Engineer: The target is the head-tail connector protein from unclassified Caudoviricetes.

Target sequence: MLTKITQCDNSQVIADIEAFTEHSRITDLYDELVVQQCLDAAHDLVQKWLNRMIYPSRVIAVSDEYQREVFLPYPNIKTVYSVKAEDSDYNEVYFTKDVDWKFDEVTQTVRFLQTTSSQYHRYSRFTYDYSCGYDQECDPVPAAVKHAILMTAATLYENREDTIVGTQINEVPLNSQRLLQVHRIRTQQ

Starting minibinder: SEVKERIEELEEEFGDSEFAEVIEEAKEIYERGAYYYYGYGDAEVLDEQQVEDLAEVFREELNQ

Predicted complex (target, then binder):
Amino acid sequence: MLTKITQCDNSQVIADIEAFTEHSRITDLYDELVVQQCLDAAHDLVQKWLNRMIYPSRVIAVSDEYQREVFLPYPNIKTVYSVKAEDSDYNEVYFTKDVDWKFDEVTQTVRFLQTTSSQYHRYSRFTYDYSCGYDQECDPVPAAVKHAILMTAATLYENREDTIVGTQINEVPLNSQRLLQVHRIRTQQ
Amino acid sequence: SEVKERIEELEEEFGDSEFAEVIEEAKEIYERGAYYYYGYGDAEVLDEQQVEDLAEVFREELNQ
Repeated sequence: MLTKITQCDNSQVIADIEAFTEHSRITDLYDELVVQQCLDAAHDLVQKWLNRMIYPSRVIAVSDEYQREVFLPYPNIKTVYSVKAEDSDYNEVYFTKDVDWKFDEVTQTVRFLQTTSSQYHRYSRFTYDYSCGYDQECDPVPAAVKHAILMTAATLYENREDTIVGTQINEVPLNSQRLLQVHRIRTQQ
Repeated sequence: SEVKERIEELEEEFGDSEFAEVIEEAKEIYERGAYYYYGYGDAEVLDEQQVEDLAEVFREELNQ
């Protein structure tokens, strides 16, 4: 399934320079640009490793073919705004919520409701427009995730001059992985 | 039961540390149980190895 992130609200700072300096016990003035680069990289690495959006995001996911049940990337899914596809004449067709499809919060799937005749097989390019990510009110970013970001950033910062291109920057350290493990979304494949 | 005892040991040893919230999160995951977890086919379950991995992280981070 192909995805495009159409919106991302990173106005909530999960781990900033102040949190990093406290975690690393840095009391002297440091290169803030390098620290911020390490924090940004750590956020990206951790988010990728989790298979989640850390910040509230809007995503468009596209599947070539009909699937009766679709697991949407980057749980937790908050709201599915629309489900559409293309007919045989390449016209867009929007499906009706609660008539054609529903979102199942428990399984985090979109389910098609009228499946006995397989009537949806004539469509292609199924497009799901939805919101996802952690939510400060009911699904806040876990403390383990924040610690893992800070620990990862500290590792990147310690190795900033000795980093081999494409090797150390692209990995979440083992201890950060151990913190993240219980929150990781694992694909069935 | 062994997982619960391990979590209680974490809380006893590290409950006053900066990892207190991580321990509370593990307790919540354990209490939620082996219920179906987000379309994986197999439910994600907090197991004894994951609790031991948390303990090792806490020891290394706090011992520095």

Analyst: All structures and binding effects here are computed predictions, not laboratory measurements.

Engineer: What does E25→N do in the binder's second helix?

Analyst: It is predicted to be harmful. E25 rests against target P142 and A143 and hydrogen-bonds to the backbone of A143 and A144. Asparagine only grazes them, probably because it is shorter and uncharged.

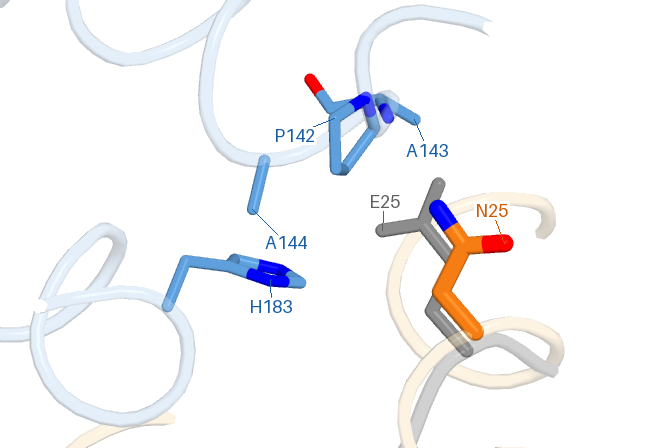
E25→N beside target P142, A143 and A144, with the old side chain gray, the new one orange and target residues blue. Dashes in these pictures mark polar contacts in a single prediction; only those that persist from model to model count as bonds in the text.

Engineer: And F19→R, in a loop?

Analyst: The calculation strongly disfavors it. F19 lies against target H147, which arginine hardly reaches. The binder shifts, and its Q50 and L54 lose their packing. A flexible, charged chain seems a poor substitute for the ring.

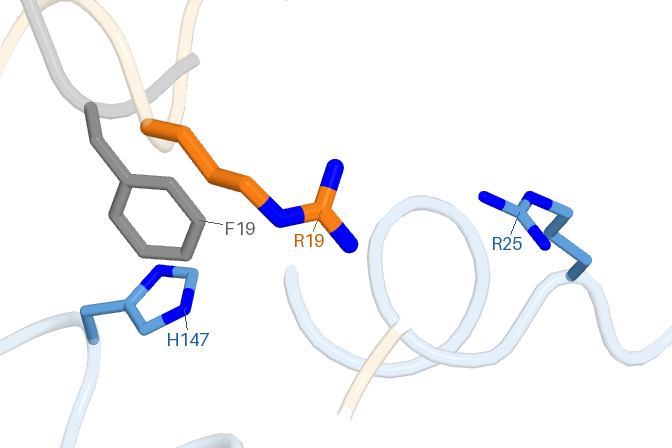
F19→R near target R25 and H147.

Engineer: What about F19→L?

Analyst: That is predicted to be harmful. Leucine still meets target H147, but binder E18 no longer packs there. Despite new contacts elsewhere, hydrophobicity alone appears insufficient at this position.

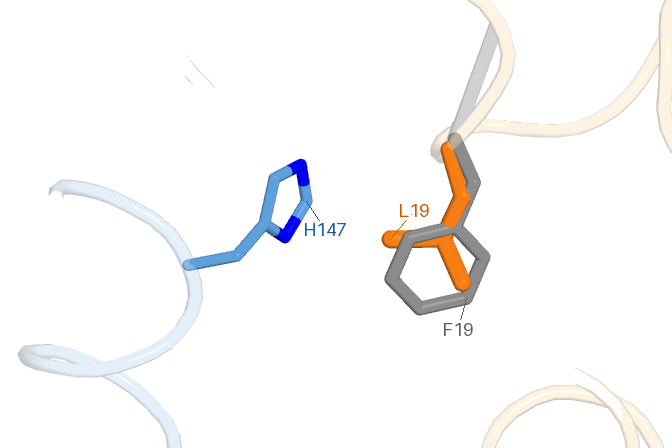
F19→L beside target H147.

Engineer: How does E18→D/L54→Q fare?

Analyst: The calculation is indifferent. D18 keeps the backbone hydrogen bond to target H147 but loses the packing. In the third helix, Q54 gives up leucine's contact with target L179. A new salt bridge from binder E44 to target R52 may compensate.

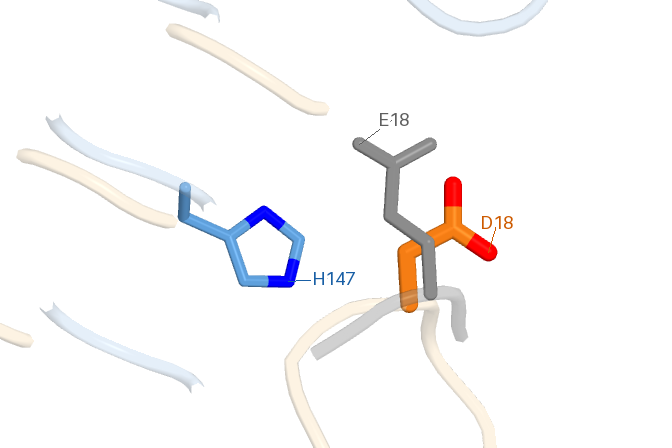
E18→D beside target H147.

Engineer: And F58→D, in the third helix?

Analyst: It is predicted to be very harmful, leaving no reliable placement for the binder. F58 only brushes target L179, so it may instead support the binder's own core, where a charge would be costly.

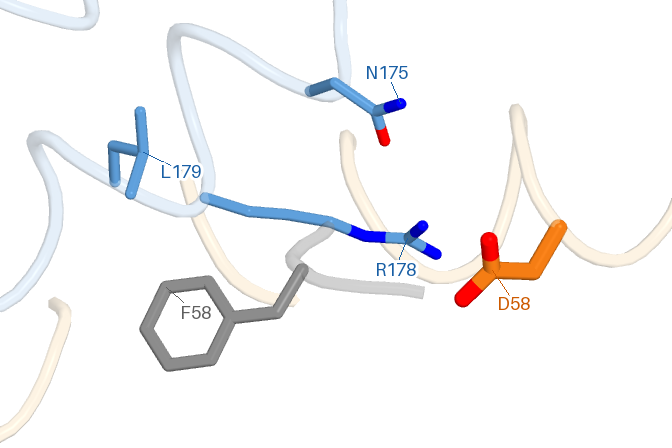
F58→D laid onto the earlier pose, near target N175, R178 and L179.

Engineer: What comes of F19→Y/Y40→R?

Analyst: The pair is predicted to be harmless, with no gain. Tyrosine keeps the packing on target H147, consistent with a preference for an aromatic ring. Loop position 40 trades a glancing contact with target Q188 for one with F71.

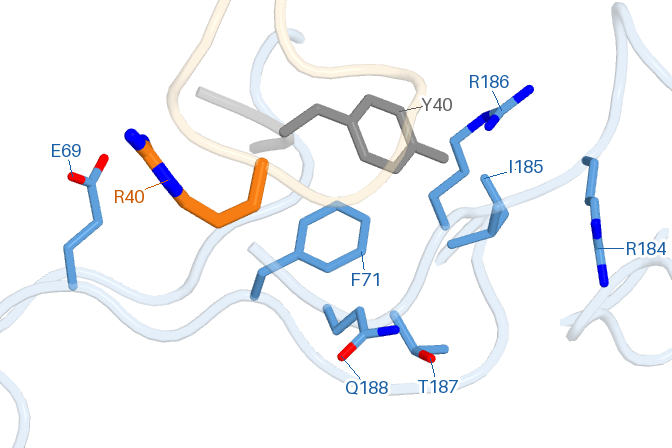
Y40→R near target F71, T187 and Q188.

Engineer: And Q50→E/D53→E?

Analyst: The calculation treats it as neutral. These third-helix positions still lie against target Q181 and R178, respectively. The salt bridge from position 53 to R178 disappears, so it seems dispensable here.

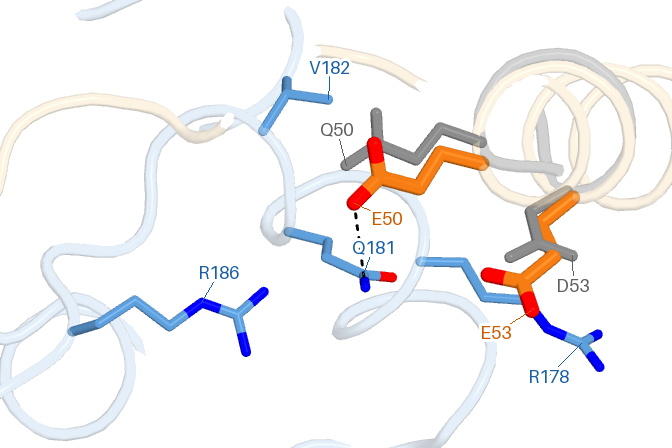
Q50→E/D53→E near target R178 and Q181.

Engineer: What about E60→D, farther along that helix?

Analyst: The calculation favors it, and it becomes the working design. The shorter acid keeps the hydrogen bond to target N175, while binder E56 gains a salt bridge to target R178. The benefit may come from a better local fit.

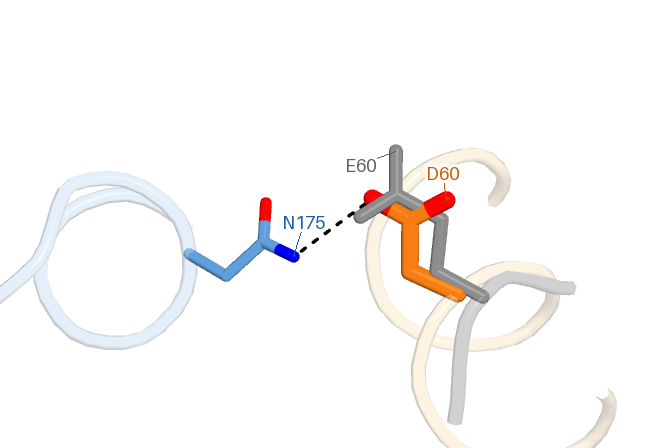
E60→D beside target N175.

Engineer: How does E25→F do on that background?

Analyst: It is strongly disfavored by the calculation. The ring moves to target V182 and H183, and the binder shifts. Like asparagine, it loses the bonds to the backbone of A143 and A144. Those target residues begin a helix, whose exposed amides plausibly suit glutamate's negative charge.

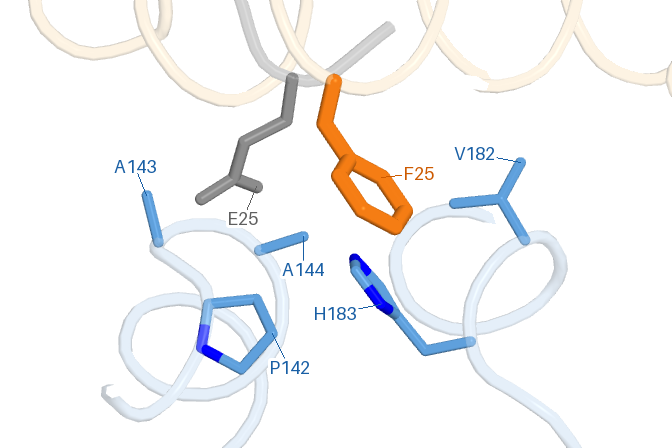
E25→F among target P142, A143, A144, V182 and H183.

Engineer: And I29→R/L62→D?

Analyst: Together they are predicted to be very harmful. In the second helix, R29 still lies against target V182, as isoleucine does, and position 62 has no consistent target contact either way. The contacts don't explain the loss; either new charge might disturb hydrophobic packing.

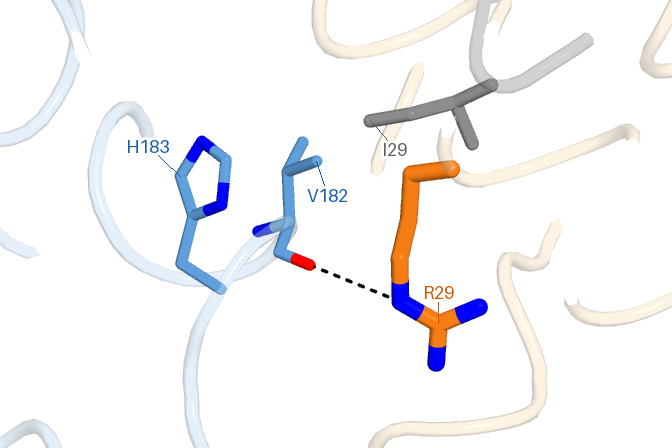
I29→R near target V182 and H183.

Engineer: What happens with E18→I/D60→N?

Analyst: The prediction is essentially unchanged. I18 keeps both the packing and the backbone bond to target H147, a bond that needs no particular side chain. N60 loses the hydrogen bond to target N175, and binder E56 loses its salt bridge, while binder E44 gains one to target R52.

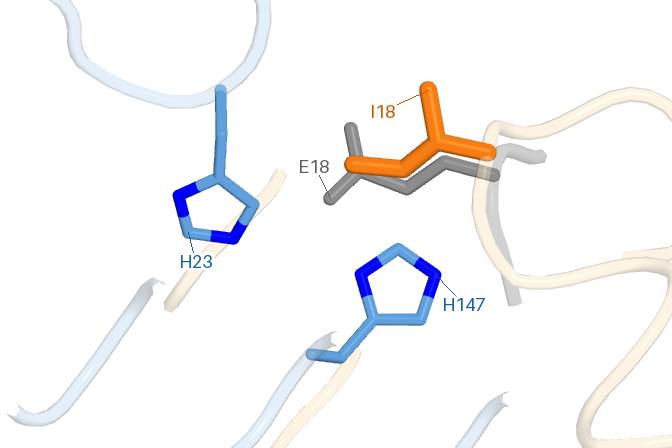
E18→I near target H23 and H147.

Engineer: And E44→M/L62→R?

Analyst: This variant is predicted to be harmless, though no better. Methionine cannot keep the loop's salt bridge to target R186 and only skims R52 and V182 as the binder shifts. Position 62 still has no lasting target contact, and it tolerates a positive charge here.

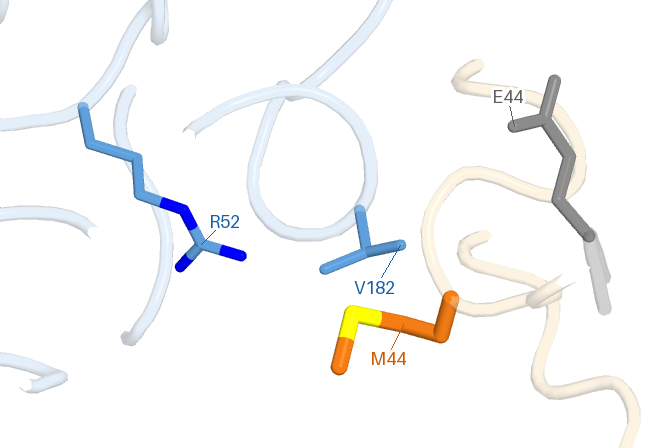
E44→M near target R52 and V182, with the old binder laid onto the new pose.

Engineer: What about F19→L/D53→I?

Analyst: The calculation strongly disfavors it. L19 still meets target H147 and I53 meets R178, but the salt bridge is gone. The binder shifts, losing its E18 backbone bond and some third-helix packing. F19→L is already unfavorable in the starting design, so the share due to D53→I is unclear.

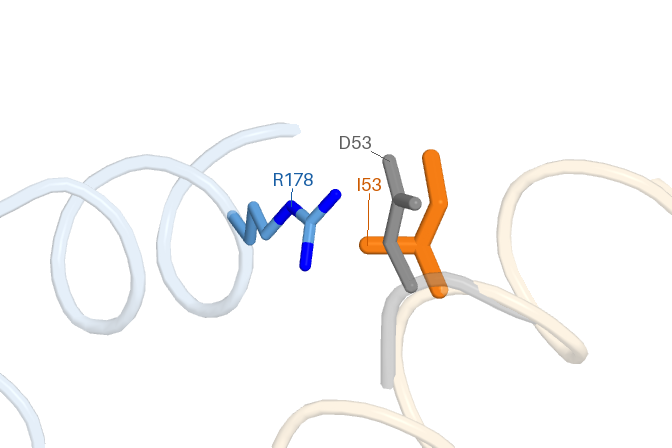
D53→I beside target R178.

Engineer: And F58→I?

Analyst: It is predicted to be harmful. The faint contact with target L179 vanishes. Isoleucine does less damage than aspartate, which fits a need for a bulky hydrophobic residue, perhaps within the binder's core.

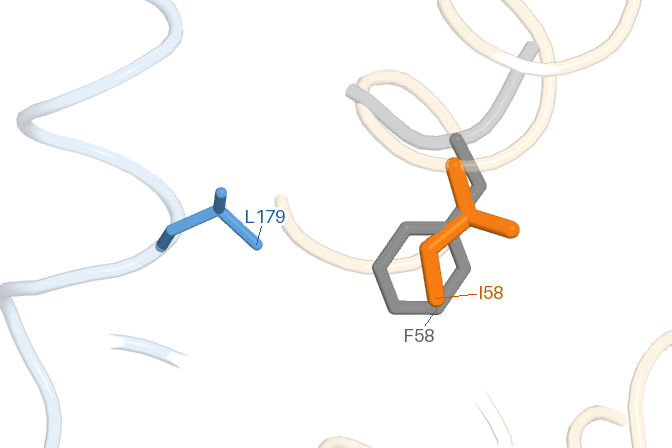
F58→I near target L179.

Engineer: How does Y36→W/E44→Q fare?

Analyst: It comes out neutral in the calculation. In the long loop, W36 gives up tyrosine's packing on target I185 and just grazes R52. Q44 lies against target R186 without a salt bridge, again suggesting that this charge is optional.

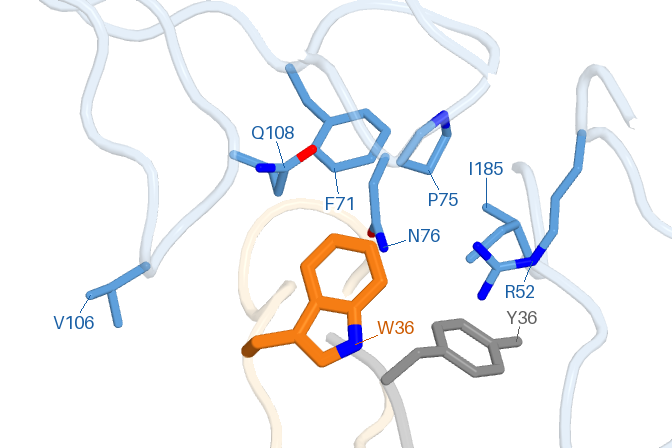
Y36→W near target R52 and I185, with the old binder laid onto the new pose.

Engineer: And D42→N/E56→W?

Analyst: The pair is favored by the calculation and joins the working design. D42 has no stable target contact, whereas N42 settles against target I185 and R186 and hydrogen-bonds to the R186 backbone. W56 surrenders the salt bridge to target R178 and hardly touches it. Binder Y36, Y37 and E44 gain contacts with target E105, V106 and R52, respectively. A better-seated loop may explain the gain, but neither change is isolated.

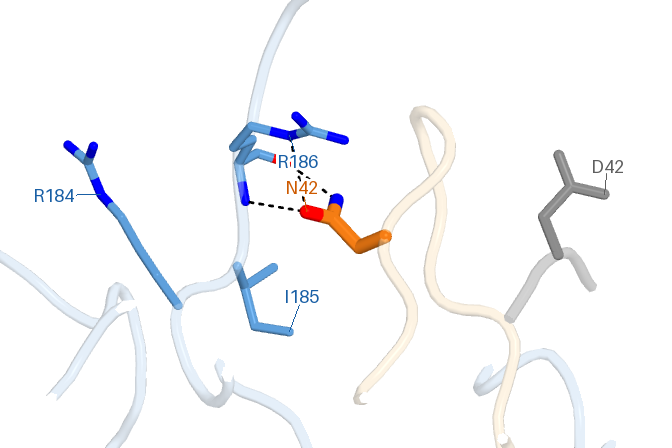
D42→N near target R184, I185 and R186, with the old binder laid onto the new pose.

Engineer: Which design is best overall?

Analyst: The one carrying D42→N/E56→W/E60→D, which is favored over the start and has a confidently predicted interface.

Final sequence: SEVKERIEELEEEFGDSEFAEVIEEAKEIYERGAYYYYGYGNAEVLDEQQVEDLAWVFRDELNQ

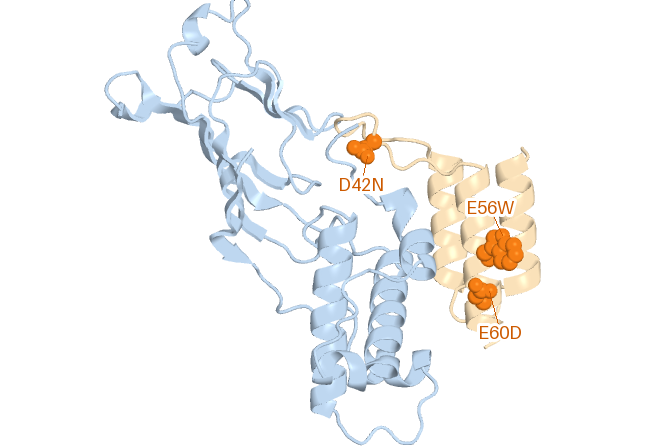
The final complex, with the target pale blue, the binder pale orange and the changed side chains as orange spheres.

Engineer: So what does this target want from a binder?

Analyst: The predictions favor an aromatic ring at binder position 19 against target H147, and glutamate at 25 to bond with the backbone of target A143 and A144. They also favor phenylalanine at 58, aspartate over glutamate at 60 beside target N175, and N42 together with W56.

In the modelled complex, binder V22, I29 and V57 supply hydrophobic packing on target A143, V182 and L179, while Y36, Y37 and Y38 engage the target around V106 and N76. Positions 18 and 44 accept varied side chains in the pairs tried.

The calculations argue against giving up the ring at 19, putting asparagine or phenylalanine at 25, placing aspartate or isoleucine at 58, and combining I29→R with L62→D.